User: The target is the ethanolamine utilization protein EutP from Bacillota, and the starting binder is a 68-residue minibinder.

Target: MHDSKILLIGGVGTGKTTLKQALSDLPLIYQKTQALNFSEVFIDCPGEYLEIPRYYHVIIDLSHQVSEIWALQDATKTYLTYPPKFVRVFRKPVIGVITKIDLPQANLEAARSFLNNAGIAQPFYEISALHKKNIQILRTRIECLTK

Starting binder: MMSEEERQQYIESLERQIRIVAAGIDFLLNLPTESRKEKDIIDQNALLLMELWSELVEQREKLKRENQ

Structure prediction before any mutation:
Amino acid sequence: MHDSKILLIGGVGTGKTTLKQALSDLPLIYQKTQALNFSEVFIDCPGEYLEIPRYYHVIIDLSHQVSEIWALQDATKTYLTYPPKFVRVFRKPVIGVITKIDLPQANLEAARSFLNNAGIAQPFYEISALHKKNIQILRTRIECLTK
Amino acid sequence: MMSEEERQQYIESLERQIRIVAAGIDFLLNLPTESRKEKDIIDQNALLLMELWSELVEQREKLKRENQ
């Protein structure tokens, strides 16, 4: 049985908390649902778990409780942090979200390459949670999952 | 205390190990499988290599952050 939750993964500082706050702050564009309870939508993975390899099985176990996984990639990161083909350990869809696209050191081409190396398929959602840029499509995706 | 030259040689050694482990992951995940049991064994071993890969990357980045 799928529940209507999303596992949010990403290393420390990739903007998971900021993204969740920005999504909950957006007004509804189509008012077909009265309430969206964001405390029940996301299962957070602490950023340290991605940086401590013995916790990978914990991430995999959490993924069984969700309908899809959002993998955050900081656009300013200059090296790979997801293992090659990491997506293959999950039995759920993995959606790539590139964050911090507003920062001057952002390198979208590198960020896309890093997600590709992890085996995550396009499209990638390129967003700035701080400035609420391009995040409405992700809000719509949540609303479709939770109906 | 590790010299700057020794630190750079260690970083280069870590980079070689990272490349070897990444190739191992690719090799395992491209093996043909005929049963669920075979796939589970391959996935378990690939996960261990992914864990090793991540530890090596963290060690490399830790060395890069040290001041000269």
């Amino acid at each position: 049985m799928h529940d209507s939750k999303i596992l949010l993964i990403g290393g420390v500082g990739t903007g998971k908390t900021t993204l969740k706050q920005a999504l909950s702050d957006l007004p509804l564009i189509y008012q077909k649902t009265q309430a969206l309870n964001f405390s029940e939508v996301f299962i957070d993975c602490p950023g340290e778990y991605l940086e401590i390899p013995r916790y990978y099985h914990v991430i995999i176990d959490l993924s069984h409780q969700v309908s899809e996984i959002w993998a955050l990639q900081d656009a300013t990161k200059t090296y790979l942090t997801y293992p090659p083909k990491f997506v293959r350990v999950f039995r759920k869809p993995v959606i790539g979200v590139i964050t911090k696209i507003d920062l001057p050191q952002a390198n979208l081409e590198a960020a896309r390459s890093f997600l590709n190396n992890a085996g995550i398929a396009q499209p990638f959602y390129e967003i700035s949670a701080l400035h609420k840029k391009n995040i409405q499509i992700l809000r719509t995706r949540i609303e479709c999952l939770t109906k | 205390m590790m010299s700057e030259e020794e630190r750079q040689q260690y970083i280069e050694s870590l980079e070689r190990q990272i490349r070897i482990v990444a190739a191992g992951i690719d090799f395992l995940l491209n093996l043909p499988t005929e049963s669920r049991k075979e796939k589970d064994i391959i996935d378990q071993n690939a996960l261990l290599l992914m864990e090793l890969w991540s530890e090596l990357v963290e060690q490399r980045e830790k060395l890069k952050r040290e001041n000269q």

What is the site like?

Advisor: It spans helices and loops, with nonpolar and aromatic target residues such as P53, Y56, I60, Y79, P84 and V89 alongside the basic K85, R88 and R91. The binder meets it with two helices. All structures and binding effects here are predicted by computation, not measured in a laboratory.

User: With the starting binder as the baseline, what does I25K+E55D+E61M do?

Advisor: In the binder, I25 on the first helix rests against target P84, while on the second, E55 grazes target P53 and E61 lies against target Y79. This design comes out far behind in the prediction. It has no reliable bound arrangement, so there are no new contacts to interpret. Placing a charged lysine against proline may be costly, but the substitutions cannot be judged separately.

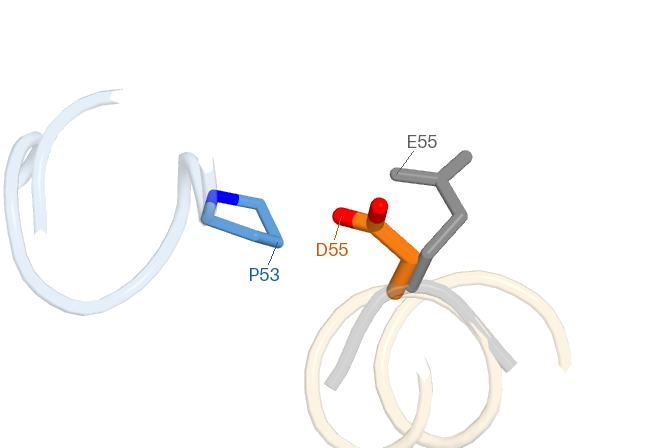
E55D is shown near target P53 with the variant laid onto the baseline's pose, the old side chain gray, the new one orange and the target blue. In every panel, a dashed line is a polar contact in that particular model; only those that persist from model to model count as bonds in the text.

User: What about L47M+E51D+E61R?

Advisor: Binder L47 sits against target Y56 and I60, binder E51 against P53 and Y56, and binder E61 against Y79. The combination is predicted to diminish binding greatly. Again the binder cannot be placed with confidence. A more flexible methionine and a shorter aspartate might loosen the fit around Y56, though no contacts confirm it.

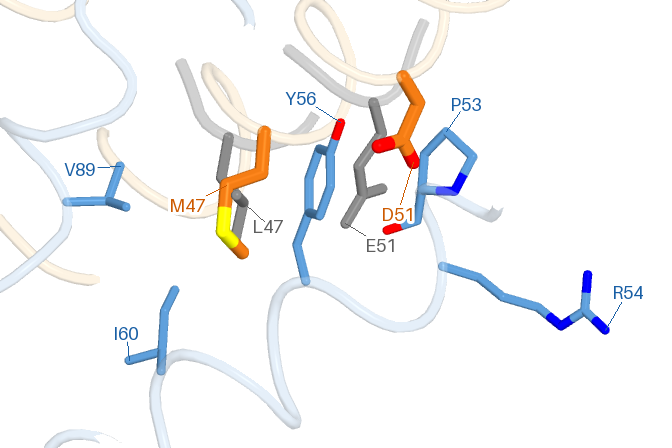
L47M+E51D is shown with target P53, R54, Y56, I60 and V89.

User: How does D26E+L47Y fare?

Advisor: Binder D26, on the first helix, forms a salt bridge with target K85, and L47 covers target Y56 and I60. The prediction puts this design far behind the baseline. E26 still touches K85 but without the salt bridge, and Y47 contacts target V89 instead of leucine's partners. Either the lost charge pairing or the displaced nonpolar contact could be responsible.

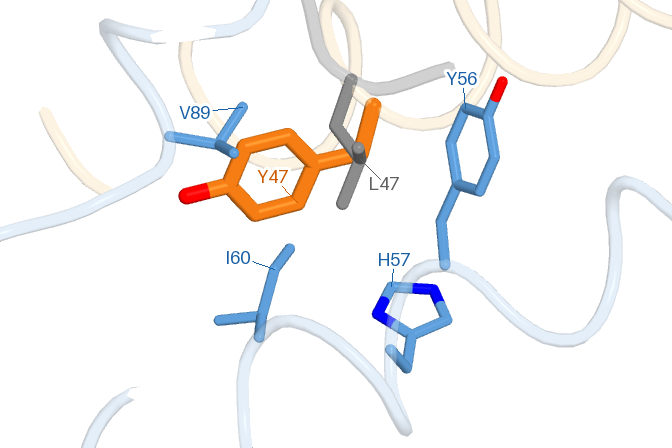
L47Y is shown with target Y56, H57, I60 and V89.

User: And L29F+S54G?

Advisor: Binder L29, on the first helix, lies against target K85 and R88, with a backbone hydrogen bond to R88. S54, on the second, hydrogen-bonds to target Y56. The pair comes out ahead in the prediction and becomes the baseline. F29 keeps both partners, G54 only brushes target P53 and Y56, and both hydrogen bonds disappear. Meanwhile, binder M50 gains contact with Y56, and binder K39 is no longer close to the like-charged R88. The ring may cover the hydrocarbon stems of the basic residues well, or glycine may let the helix settle closer, but neither substitution is tested alone.

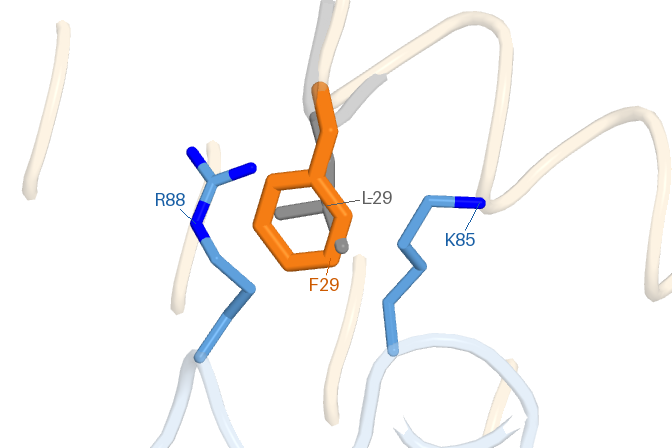
L29F is shown with target K85 and R88.

User: What happens with E55F on that baseline?

Advisor: Binder E55 now rests on target P53. Predicted binding is essentially unchanged, so the baseline stays. F55 only skims P53, which suggests that a large ring finds little extra surface to cover here.

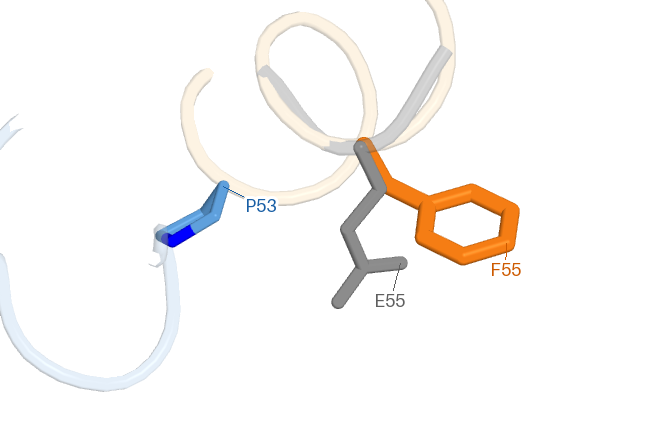
E55F is shown with target P53.

User: What does L47E+E51R do?

Advisor: Binder L47 contacts target Y56 and I60, and binder E51 contacts target P53. This design falls far behind in the prediction. E47 leaves those partners for target V89, while R51 touches target P53 and R54. A carboxylate is probably a poor replacement for leucine on a nonpolar patch, and arginine brings positive charge toward another arginine. Both could contribute.

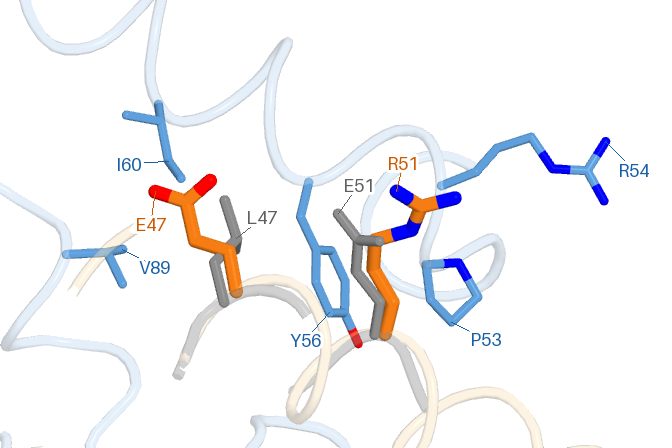
L47E+E51R is shown with target P53, R54, Y56, I60 and V89.

User: How about E61R alone?

Advisor: Binder E61 lies against target Y79, toward the end of the second helix. The substitution is predicted to diminish binding. R61 still reaches Y79, but binder V57, a helical turn away, loses its contact with that ring. The longer side chain may disturb how the tyrosine sits against the helix.

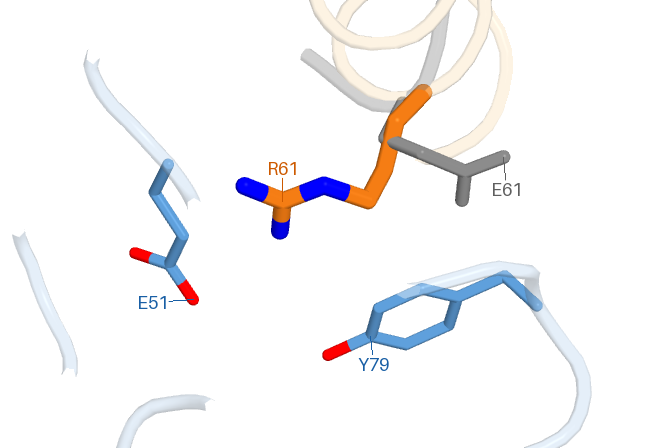
E61R is shown with target E51 and Y79.

User: And L47Y alone?

Advisor: Binder L47 occupies the patch formed by target Y56 and I60. With tyrosine there, the design comes out behind in the prediction. Y47 keeps both partners, adds target H57 and hydrogen-bonds to its backbone, yet binder M50 loses Y56. The bulkier ring seems to make its contacts at a neighbor's expense, so a new hydrogen bond need not mean a better interface.

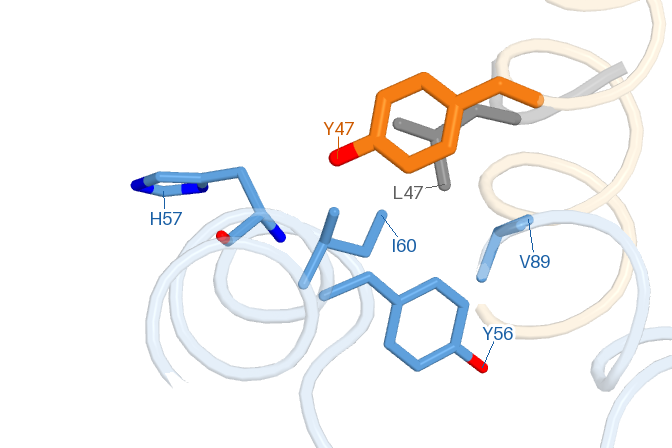
L47Y is shown among target Y56, H57, I60 and V89.

User: What is the prediction for I25V+E51R+V57S?

Advisor: Binder I25, E51 and V57 touch target P84, P53 and Y79, respectively. Together the substitutions are predicted to diminish binding sharply. V25 contacts target P84 and K85, and R51 contacts target P53 and Y56, but S57 has no lasting partner. Losing valine's nonpolar surface against Y79 is a plausible cause, as is reversing a charge near target R54, though their shares are unknown.

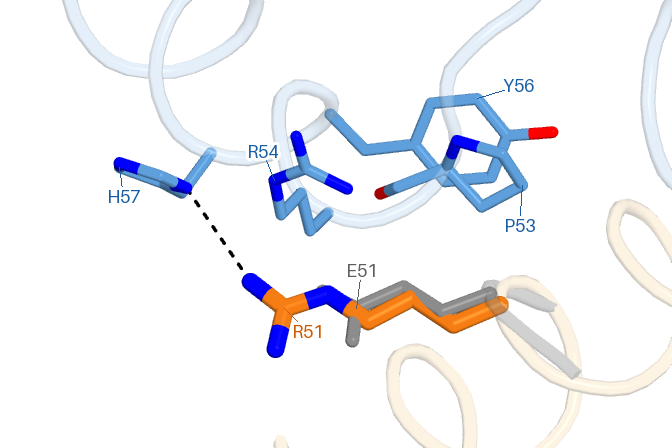
E51R is shown with target P53, R54, Y56 and H57.

User: What about E58Q?

Advisor: Binder E58, on the second helix, only just reaches the target's E51. This substitution is predicted to boost binding, and it joins L29F+S54G in the baseline. Q58 makes fuller contact with target E51. Glutamine is about the size of glutamate but uncharged, so it likely relieves repulsion between the acids and lets the side chains approach.

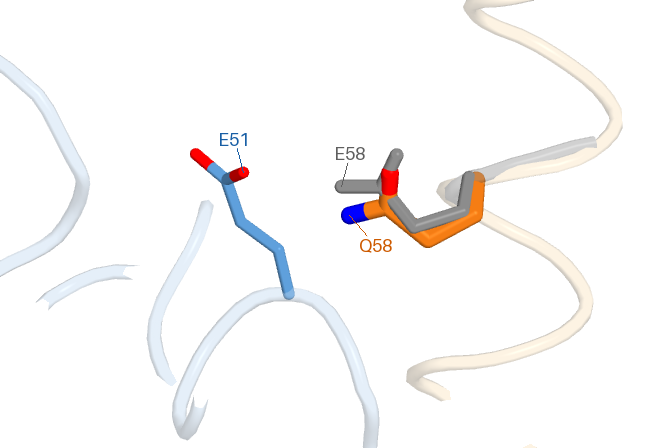
E58Q is shown with target E51.

User: How does F29S+E51D+E55D compare?

Advisor: In this baseline, binder F29 lies against target K85 and R88, binder E51 against P53 and Y56, and binder E55 against P53. The design lands far behind in the prediction. S29 touches K85 and makes a backbone hydrogen bond to R88, D51 loses Y56, and D55 scarcely reaches P53. Elsewhere, binder D43 gains a salt bridge to R88, and binder L47 reaches target H57. Every substitution shortens a side chain, so the lost surface coverage probably outweighs those gains.

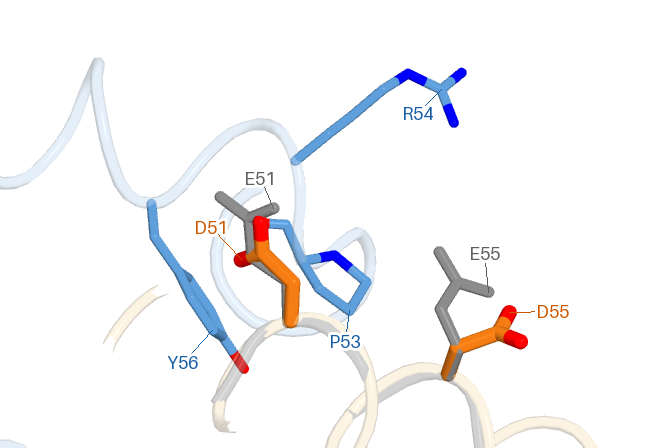
E51D+E55D is shown with target P53, R54 and Y56.

User: What does K39R do?

Advisor: Binder K39, early in the second helix, sits near target R91, another positive charge. The design comes out level in the prediction and is not carried forward. R39 has no persistent target contact, and binder M50 loses target Y56. Relief of repulsion might offset that loss, or both effects may simply be small.

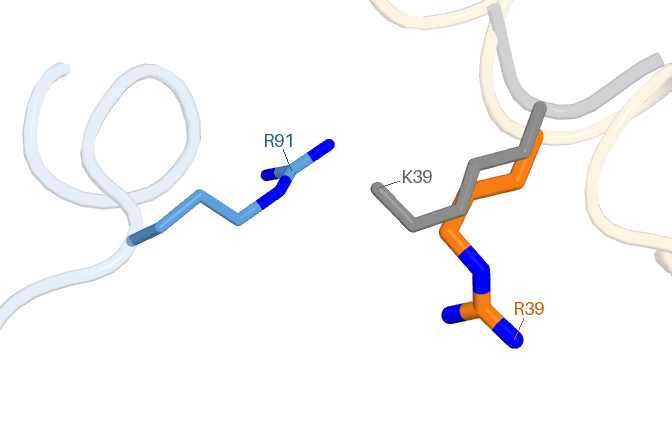
K39R is shown with target R91.

User: And R36E?

Advisor: Binder R36, also early in the second helix, makes no stable contact with the target. Predicted binding stays about the same, and the baseline is retained. E36 finds no partner either, so the position is probably too remote for a charge reversal to matter much by itself.

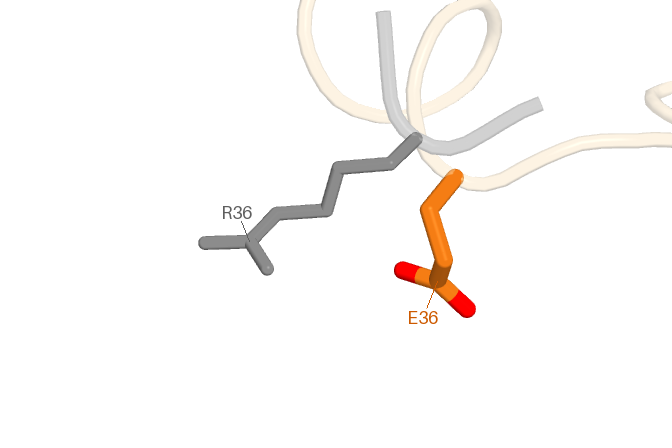
R36E is shown with no target residue close enough to draw.

User: What about R36E+D43V+N67G?

Advisor: Binder D43, on the second helix, forms a salt bridge with target R91, while R36 and the nearly terminal N67 have no regular target partners. The combination comes out ahead in the prediction, and all three substitutions enter the baseline. V43 gives up the salt bridge and settles against target V89, whereas E36 and G67 remain unengaged. A nonpolar contact may be worth more here than a charge pair that competes with water. That makes D43V the likeliest contributor, since R36E alone changes little, but a role for N67G or a joint effect remains possible.

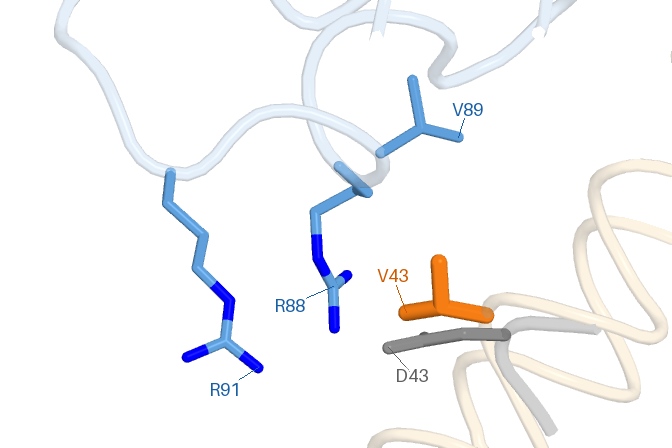
D43V is shown with target R88, V89 and R91.

User: How does K39R behave on this baseline?

Advisor: Binder K39 now has no consistent target contact. The prediction shows no clear difference, so lysine stays. R39 hydrogen-bonds to the backbone of target R88 and lies against target R91. That also brings positive charges together, which may cancel the benefit of the bond.

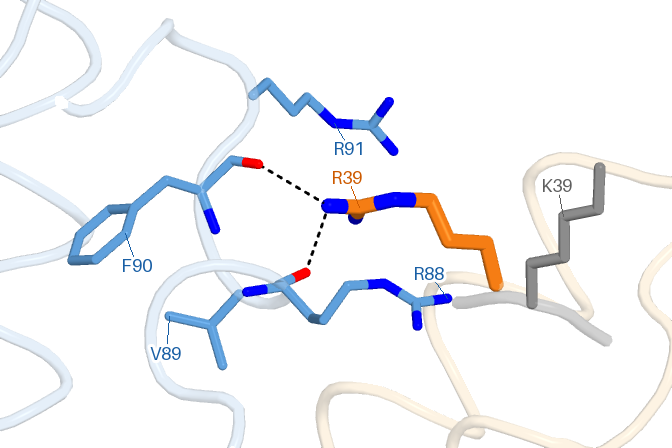
K39R is shown with target R88, V89, F90 and R91.

User: And M2L+K39R?

Advisor: Neither binder M2, in the loop at the start of the chain, nor K39 holds a contact with the target. This design ends up about even with the baseline in the prediction and is not kept. L2 stays off the interface, while R39 again bonds to the backbone of target R88 and lies beside R91. The same trade-off likely applies, with no sign that M2L adds anything.

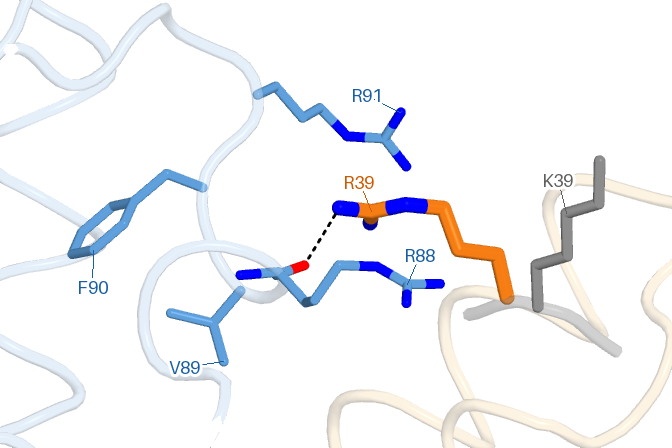
K39R is shown beside target R88, V89, F90 and R91.

User: Which design is best overall?

Advisor: It is the one carrying L29F+R36E+D43V+S54G+E58Q+N67G, which comes out far ahead of the starting binder in the prediction and has a confidently modelled interface.

Final binder: MMSEEERQQYIESLERQIRIVAAGIDFLFNLPTESEKEKDIIVQNALLLMELWGELVQQREKLKREGQ

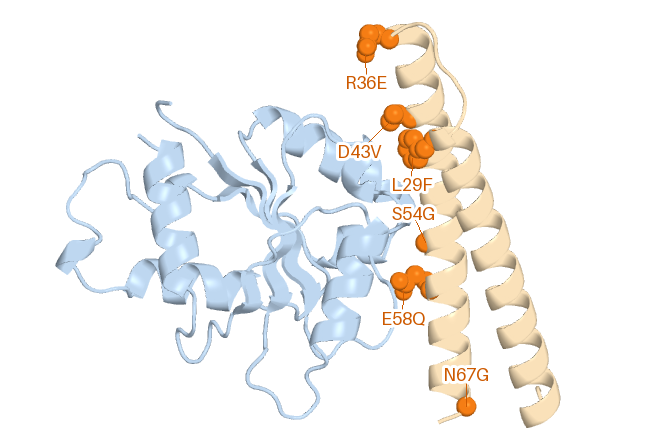
The whole final complex is shown with the target pale blue, the binder pale orange and the side chains that differ from the start as orange spheres.

User: What does this target want from a binder?

Advisor: The predictions favor a nonpolar stripe along the binder's second helix: V43 on target V89, L47 on Y56 and I60, M50 among Y56, P83, F86 and V89, W53 along the loop from L80 to P84, and V57 on Y79. M50 and W53 are never substituted, so their importance is inferred from contacts. On the first helix, I25 covers target P84 and K85, and the aromatic F29 lies along K85 and R88, favored together with a tiny residue at binder position 54.

Around that core, the modelled interface pairs binder acids with target bases, D26 with K85 and D40 with R91. The predictions favor neutral Q58 opposite target E51, and glutamate over arginine at binder position 61 beside Y79. Binder E51 and E55 remain against P53, though position 55 tolerates phenylalanine.

They argue against tyrosine at binder position 47 and, on the less certain evidence of combined substitutions, against charge at 25 or 47, serine at 29 or 57, and aspartate or arginine at 51. An added contact is not expected to help if it displaces a neighbor or brings like charges together.